The binder covers a patch of strands and loops on a DUF6504 domain-containing protein from Chloroflexota, where leucine, valine and threonine side chains lie among arginines and glutamates.

Target sequence: MSKLFKEAKRLEVEEGVQHEPAALLYRGRREGVGETLKQWRVVQGWWRRPVEREYFQVRTESGTVCDLYRNLLTGVWYLQRIYD

Starting antibody Fv: VH: DVQLQESGPSLVKPSQTLSLTCSVTGDSKSSWLMSWIRKFPGNRLEYMGYVMWDVPNKYNPSLKSRISITRDTSKNQYYLDLNSVTTEDTATYYCANEPYDYWGQGTLVTVSA VL: DIVLTQSPATLSVTPGNSVSLSCRASQSVDDDVHWYQQKSHESPRLLIKAASTLGSGIPSRFSGSGSGTDFTLSINSVETEDFGMYFCQQFDDKPMTFGGGTKLEIK

Co-folded model of the target and the binder:
Amino acid sequence: MSKLFKEAKRLEVEEGVQHEPAALLYRGRREGVGETLKQWRVVQGWWRRPVEREYFQVRTESGTVCDLYRNLLTGVWYLQRIYD
Amino acid sequence: DVQLQESGPSLVKPSQTLSLTCSVTGDSKSSWLMSWIRKFPGNRLEYMGYVMWDVPNKYNPSLKSRISITRDTSKNQYYLDLNSVTTEDTATYYCANEPYDYWGQGTLVTVSA
Amino acid sequence: DIVLTQSPATLSVTPGNSVSLSCRASQSVDDDVHWYQQKSHESPRLLIKAASTLGSGIPSRFSGSGSGTDFTLSINSVETEDFGMYFCQQFDDKPMTFGGGTKLEIK
């Protein structure tokens, strides 16, 4: 069972040397990323309100799987889905 | 460390094309976005446009008929061409990856007869 | 275009005191505002991402708050290296636009 957020929730992410997600900071709690399961990009839209995102499906060190993305224009990260 | 450096002419005549180069050194694999931003006299900043790896270049609509942003991945260089310049294009020009706070030092270009 | 209005235009402060800088958007931009510092003859430096997230390597005396149309950059215990220009930038709608800046200067 997964939880999809209608509006992706802003997420603070610690990045590794290749700008990959290394840890998630959610509700004051740091969760290390154990592995990246999938990585892909979505490109849509025109100059006004473009969607240019890099998605990562990760497994945390505690075993949680989630989908997150980074807005490539702003560097801001979002949590989109949590899997159970 | 990633380093960005703008280069090009400091003086351009009206109606000519302004051409600038942004050279990137260091870990270039982490730079997916290269933006051009300019600062006019009086401290007004304007976002001109960008190039990103797999994405068509995007330009500020106010400049779209005059601007071209391109890259040469083999040289790790990014280029700005601005056609038909006027004195209103006098500004300090920056190349940047602003999400990771990589900025060149800026280059002042004066457009004058 | 979304207009960002920064106030005050100039703010004089004695080092050690705290200040707040204002950025107001002409329409809601959610939390899609960055804050930059630019000292004389230097490039802009990213201080705050998305209204409230501290940029990499930025001292904790800097903080940001706000959403919608009203945003604040706060500097606790201003240090001499903090003097210079401060700009807000919105990235909610294109073209991305900047505020006119606030000059922070020594009193």

All structures and binding outcomes here are computed, not measured. Binder residues carry H: (heavy chain) or L: (light chain), target residues have no prefix, and numbering is sequential along each chain. Each step modifies the baseline, the best design so far.

## Step 1: Across both chains

The replacements are H:M52L, H:P99A and L:S52Y. The methionine lies against E52, L72 and L73, the proline meets T74, and the serine hydrogen-bonds to R10. My read of the prediction is a probable gain in affinity, and this becomes the baseline.

H:L52 exchanges L73 for V43, H:A99 still meets T74, and L:Y52 both bonds to R10 and rests against it. The added packing may help, though no replacement is isolated.

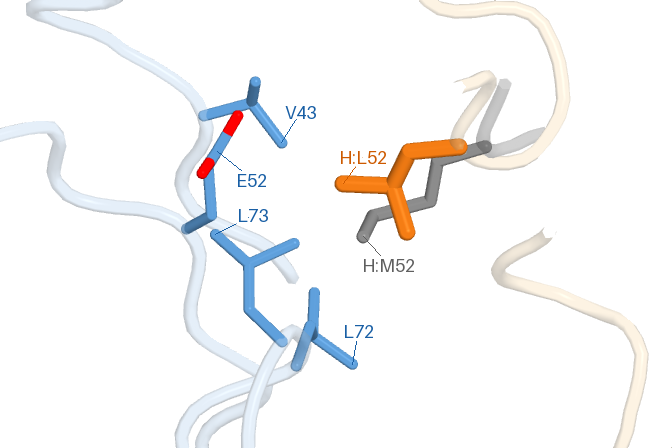
H:M52L, with the old side chain gray, the new one orange, and target V43, E52, L72 and L73 blue. Dashes in these pictures mark polar contacts in a single prediction; some don't hold up in repeat predictions, and the text doesn't count them.

## Step 2: Around L73

This step combines H:L33M, H:Y50M and L:D30E. Both heavy-chain residues touch L73, the tyrosine also hydrogen-bonds to E52, and the aspartate grazes R49. Judged against the baseline, the predicted hold is far looser, so the variant is dropped.

No reliable pose emerges. Methionine lacks the tyrosine's hydroxyl, which is one plausible cause.

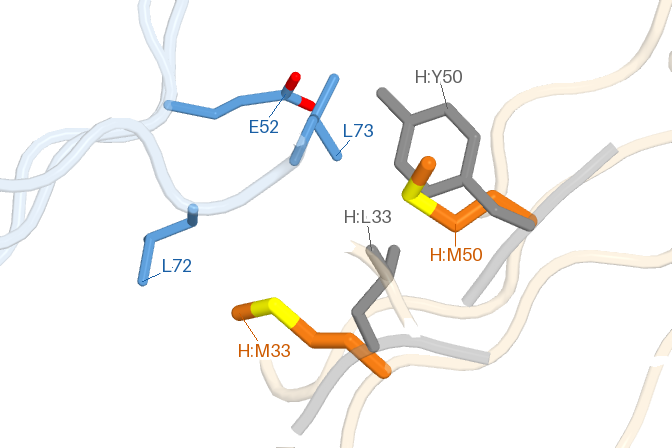
H:L33M and H:Y50M laid onto the earlier pose, beside E52, L72 and L73.

## Step 3: Polar contacts

Next come H:K58R, H:Y100L, L:D92R and L:D93Y. The lysine pairs with E52, the tyrosine bonds to E15, H19 and R70, and the aspartates pair with R49 and R48, respectively. The modelled binder appears to bind less tightly, and the baseline stays.

The pose shifts. H:R58 keeps the salt bridge, but H:L100 only brushes L73 and both light-chain positions disengage. The lost polar contacts probably outweigh new ones at R41 and elsewhere.

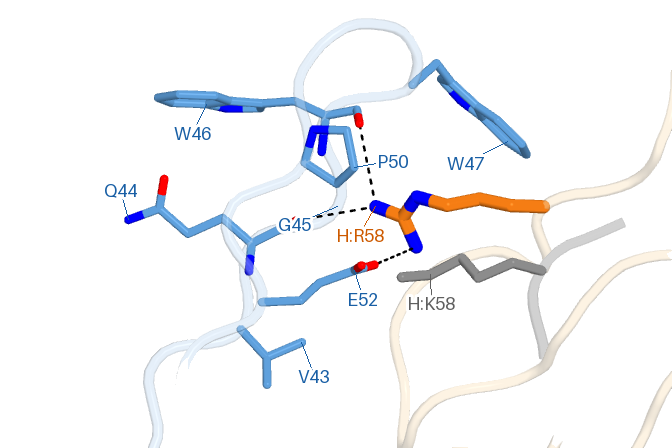
H:K58R near W46, P50 and E52.

## Step 4: Heavy-chain loops

H:S30T, H:L33W, H:L52H and H:E98Q go in together. H:S30 touches H19, H:L33 touches L73, H:L52 meets V43, E52 and L72, and H:E98 skims L73 and T74. According to the model, binding decreases sharply, and none is kept.

With no dependable pose, crowding around L72 and L73 by the new rings is only a guess.

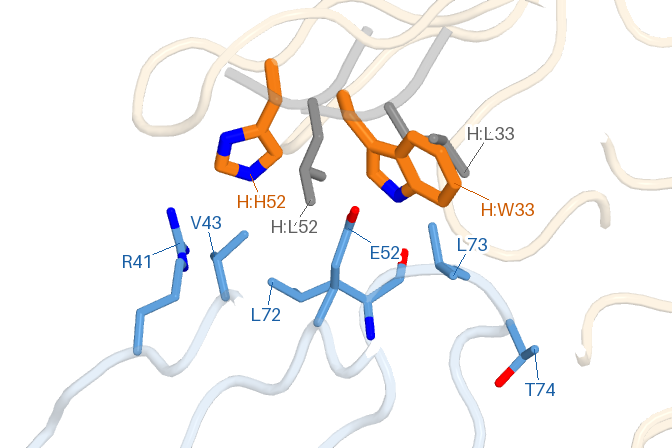
H:L52H and H:L33W with V43, E52, L72 and L73.

## Step 5: The start of CDR-H3

H:E98T alone replaces a glutamate that just reaches L73 and T74. The prediction suggests no real difference in affinity, so the baseline stands.

H:T98 and the H:A99 backbone now hydrogen-bond to the L73 backbone. Such bonds may do little more than repay the cost of displacing water.

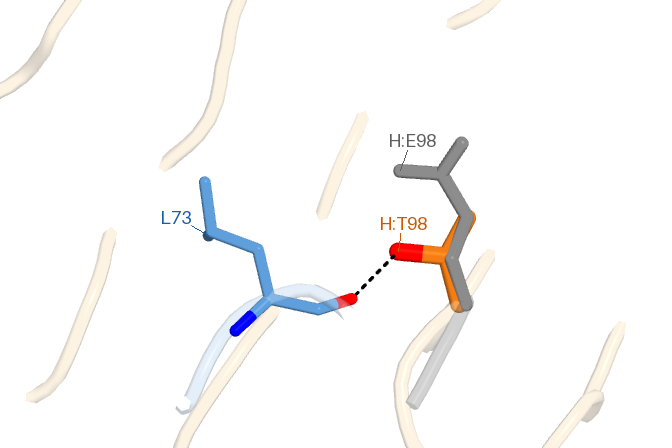
H:E98T beside L73.

## Step 6: Facing E52

H:Y50R replaces the CDR-H2 tyrosine that bonds to E52 and leans on E52 and L73. The computed hold is much looser than the baseline's, so tyrosine stays.

The variant cannot be placed with confidence. Although arginine could complement E52's charge, this site seems to need a ring and hydroxyl together, which also fits the methionine result.

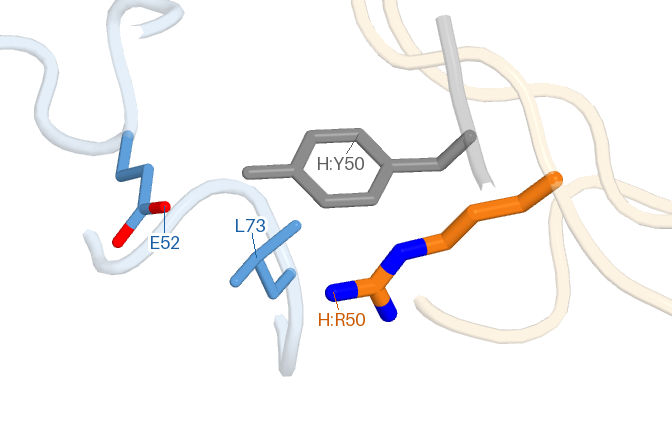
H:Y50R with E52 and L73.

## Step 7: CDR-H3 and CDR-L3

H:E98T returns with L:F91L, L:D92Y and L:K94Y. The glutamate skims L73 and T74, the phenylalanine meets T74, the aspartate pairs with R49, and the lysine touches P50. The modelled binder appears to bind more tightly, and all four enter the baseline.

The L73 backbone bonds reappear, while L:L91 makes only light contact. L:Y92 lies along R49 and hydrogen-bonds to it, L:Y94 keeps P50, and L:D93 loses R48. Since H:E98T alone is neutral, the light-chain replacements probably contribute, perhaps because tyrosine offers R49 both a flat surface and a polar partner.

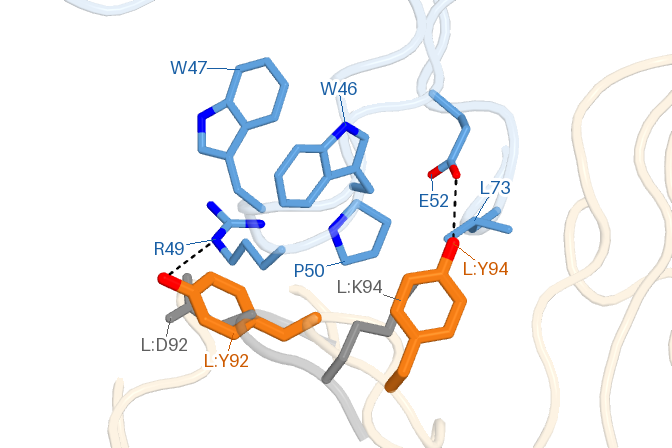
L:K94Y and L:D92Y near W47, R49 and P50.

## Step 8: CDR-H1 and CDR-L3

The set is H:D27M, L:L91S and L:D93K. In that order, the old residues bond to H19, graze L73 and T74, and rest against R49. According to the model, binding is essentially unaffected, and the baseline remains.

H:M27 disengages, L:S91 and L:K93 make glancing contacts, and L:Y94 gains a backbone bond to R48 as H:A99 loses its bond to L73. Gains and losses may cancel.

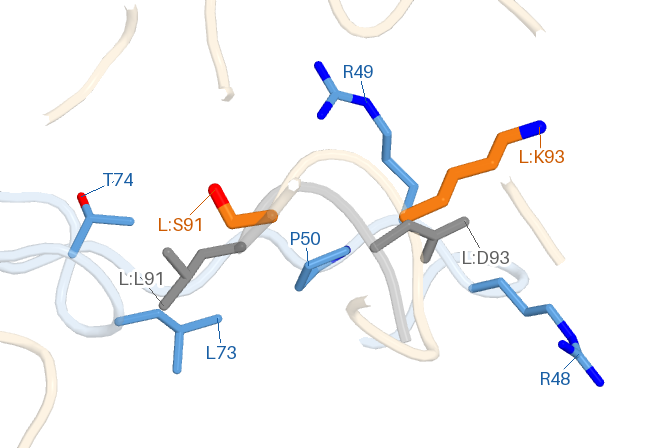
L:D93K and L:L91S among R48, R49, P50, L73 and T74.

## Step 9: The CDR-H1 tryptophan

H:W32L removes a ring that lies against H19, R70 and L72. I read the prediction as a probable affinity gain, and the replacement joins the baseline.

H:L32 has no lasting target contact, but H:L33 now reaches L72, H:Y50 settles against E52, and L:L91 meets L73. Less bulk may let these other residues seat better.

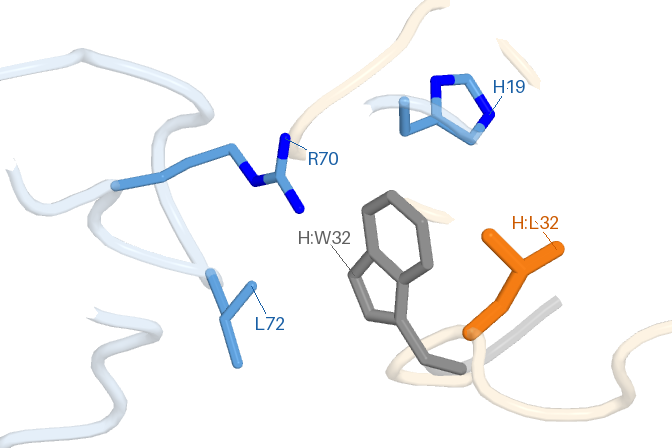
H:W32L beside H19, R70 and L72.

## Step 10: Exchanging tyrosines

This step makes H:L52Y, H:Y100S and L:Y92E. H:L52 touches E52 and L72, H:Y100 bonds to E15 and H19, and L:Y92 bonds to R49. Against the baseline, the predicted hold is looser, and the set is discarded.

H:Y52 reaches R41, V43 and L72, H:S100 bonds to R70, and L:E92 forms a salt bridge with R49. These apparently fail to offset losing H:Y100's contacts and the one between H:W53 and L72.

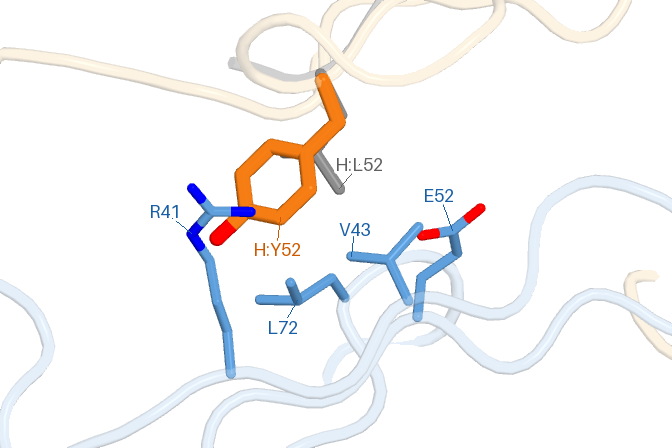
H:L52Y with R41, V43, E52 and L72.

## Step 11: Center and edges

H:L33Q, H:L52F, H:Y100N and L:D31Y come together. The leucines cover L72, L73 and E52 between them, the tyrosine engages E15 and H19, and the aspartate pairs with R10. The modelled binder appears to bind far less tightly, leaving the baseline unchanged.

H:F52 keeps its partners, but H:Q33 only skims its own, H:N100 retains just H19, and L:Y31 releases R10. Polar glutamine probably suits the target's leucines poorly, and the lost polar bonds may add to the cost.

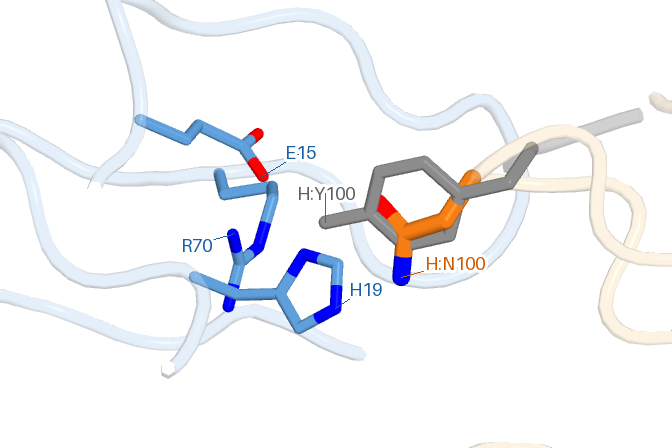
H:Y100N near E15, H19 and R70.

## Step 12: Aromatic positions

The replacements are H:Y102N, L:L91W, L:Y92H and L:Y94W. H:Y102 grazes H19, L:L91 covers L73 and T74, L:Y92 bonds to R49, and L:Y94 touches R48. According to the model, binding decreases, so none is retained.

L:W91 reaches T74 and V76, while the other three make faint contact or none. L:D32 and L:H34 lose T74, and L:D31 loses its R10 salt bridge, possibly because the bulk of L:W91 displaces CDR-L1.

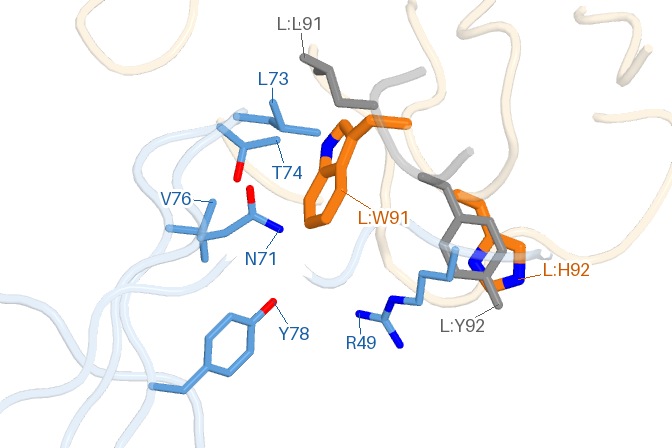
L:L91W and L:Y92H with R49, L73, T74 and V76.

## Step 13: Facing R10

L:D31E lengthens the CDR-L1 acid paired with R10. My read is probably no real difference in predicted affinity, so aspartate stays.

The salt bridge survives, though L:Y92 loses its hydrogen bond to R49. Charge seems to matter more than length here.

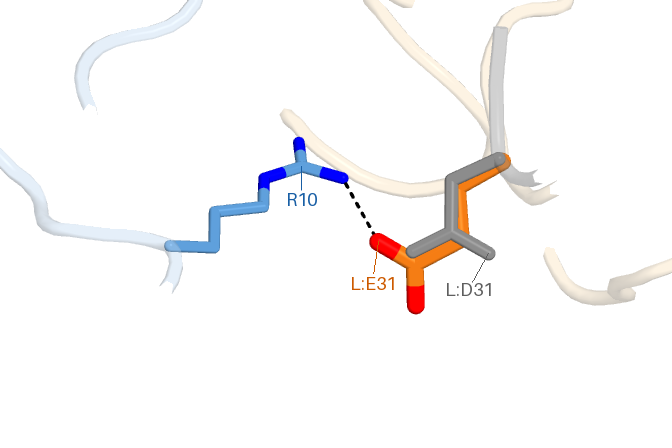
L:D31E beside R10.

## Step 14: A ring and basic side chains

This set comprises H:A99Y, L:K49R, L:Y52R and L:Y94K. The alanine's backbone bonds to L73, the framework lysine brushes R10, T74 and G75, and the tyrosines meet R10 and R48, respectively. The computed hold is far looser than the baseline's, and the set is dropped.

H:Y99 bonds to E15 and R70, and L:R49 to the T74 backbone. However, H:T98 loses its L73 bond, L:K94 scarcely reaches R48, and L:R52 puts positive charge beside R10. Repulsion and a disturbed CDR-H3 are plausible causes.

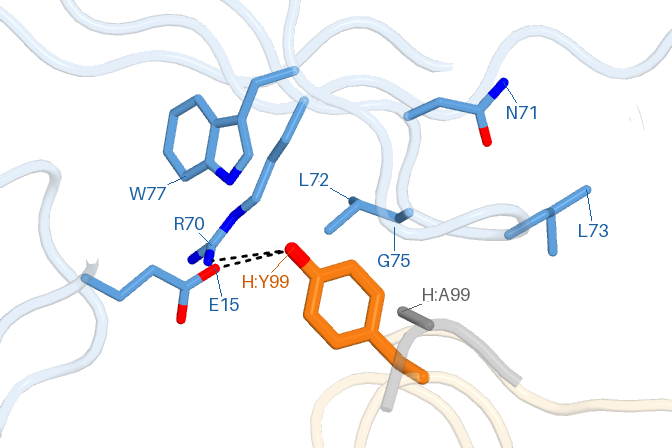
H:A99Y among E15, R70, L72, L73 and G75.

## Step 15: Light-chain loops

Here the replacements are L:D31N, L:Y52I, L:T53W and L:L91W. The first three old residues make polar contacts with R10, and the leucine covers L73 and T74. The modelled binder appears to bind much less tightly, so the baseline stands.

L:N31 only grazes R10, L:I52 disengages, L:W53 lies across R10, L11 and E12, and L:W91 keeps only T74. The L:A50 backbone bond to R10 also disappears. Added bulk probably cannot substitute for this polar network.

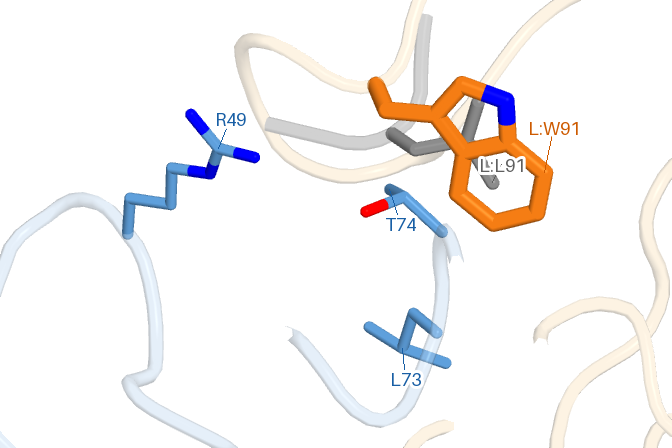
L:L91W near R49, L73 and T74.

## The resulting design

The best design is the one from step 9: VH: DVQLQESGPSLVKPSQTLSLTCSVTGDSKSSLLMSWIRKFPGNRLEYMGYVLWDVPNKYNPSLKSRISITRDTSKNQYYLDLNSVTTEDTATYYCANTAYDYWGQGTLVTVSA VL: DIVLTQSPATLSVTPGNSVSLSCRASQSVDDDVHWYQQKSHESPRLLIKAAYTLGSGIPSRFSGSGSGTDFTLSINSVETEDFGMYFCQQLYDYPMTFGGGTKLEIK

It carries H:W32L, H:M52L, H:E98T, H:P99A, L:S52Y, L:F91L, L:D92Y and L:K94Y. It is predicted to bind far better than the start, with moderate confidence in the interface.

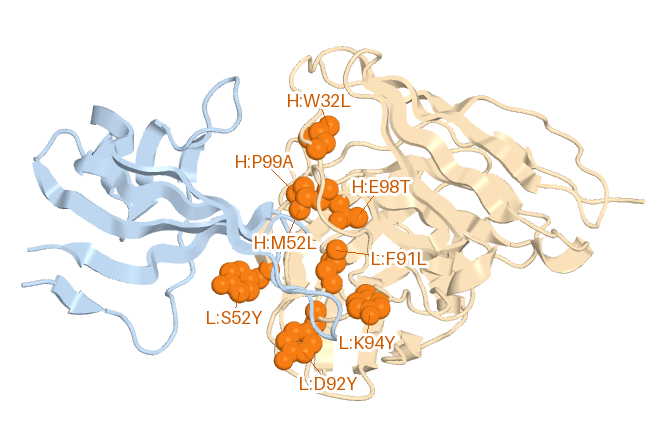
The whole final complex, with the target pale blue, the binder pale orange, and side chains that differ from the start as orange spheres.

The predictions favor leucines at H:33, H:52 and L:91 over the L72 to T74 loop, with CDR-H3 bonding to its backbone. Around that center they favor tyrosines that both pack and hydrogen-bond: H:Y50 at E52, H:Y100 at E15 and H19, L:Y92 at R49, and L:Y52 at R10. R10 also suits either acid at L:31 and a hydroxyl at L:53. Single replacements directly support tyrosine over arginine at H:50 and leucine over tryptophan at H:32, while most other preferences are inferred from combinations.

On that evidence, avoid removing H:Y50 or H:Y100, altering H:L33, placing rings at H:52 or H:99, putting tryptophan at L:91, or replacing R10's polar partners with hydrophobic or positively charged side chains.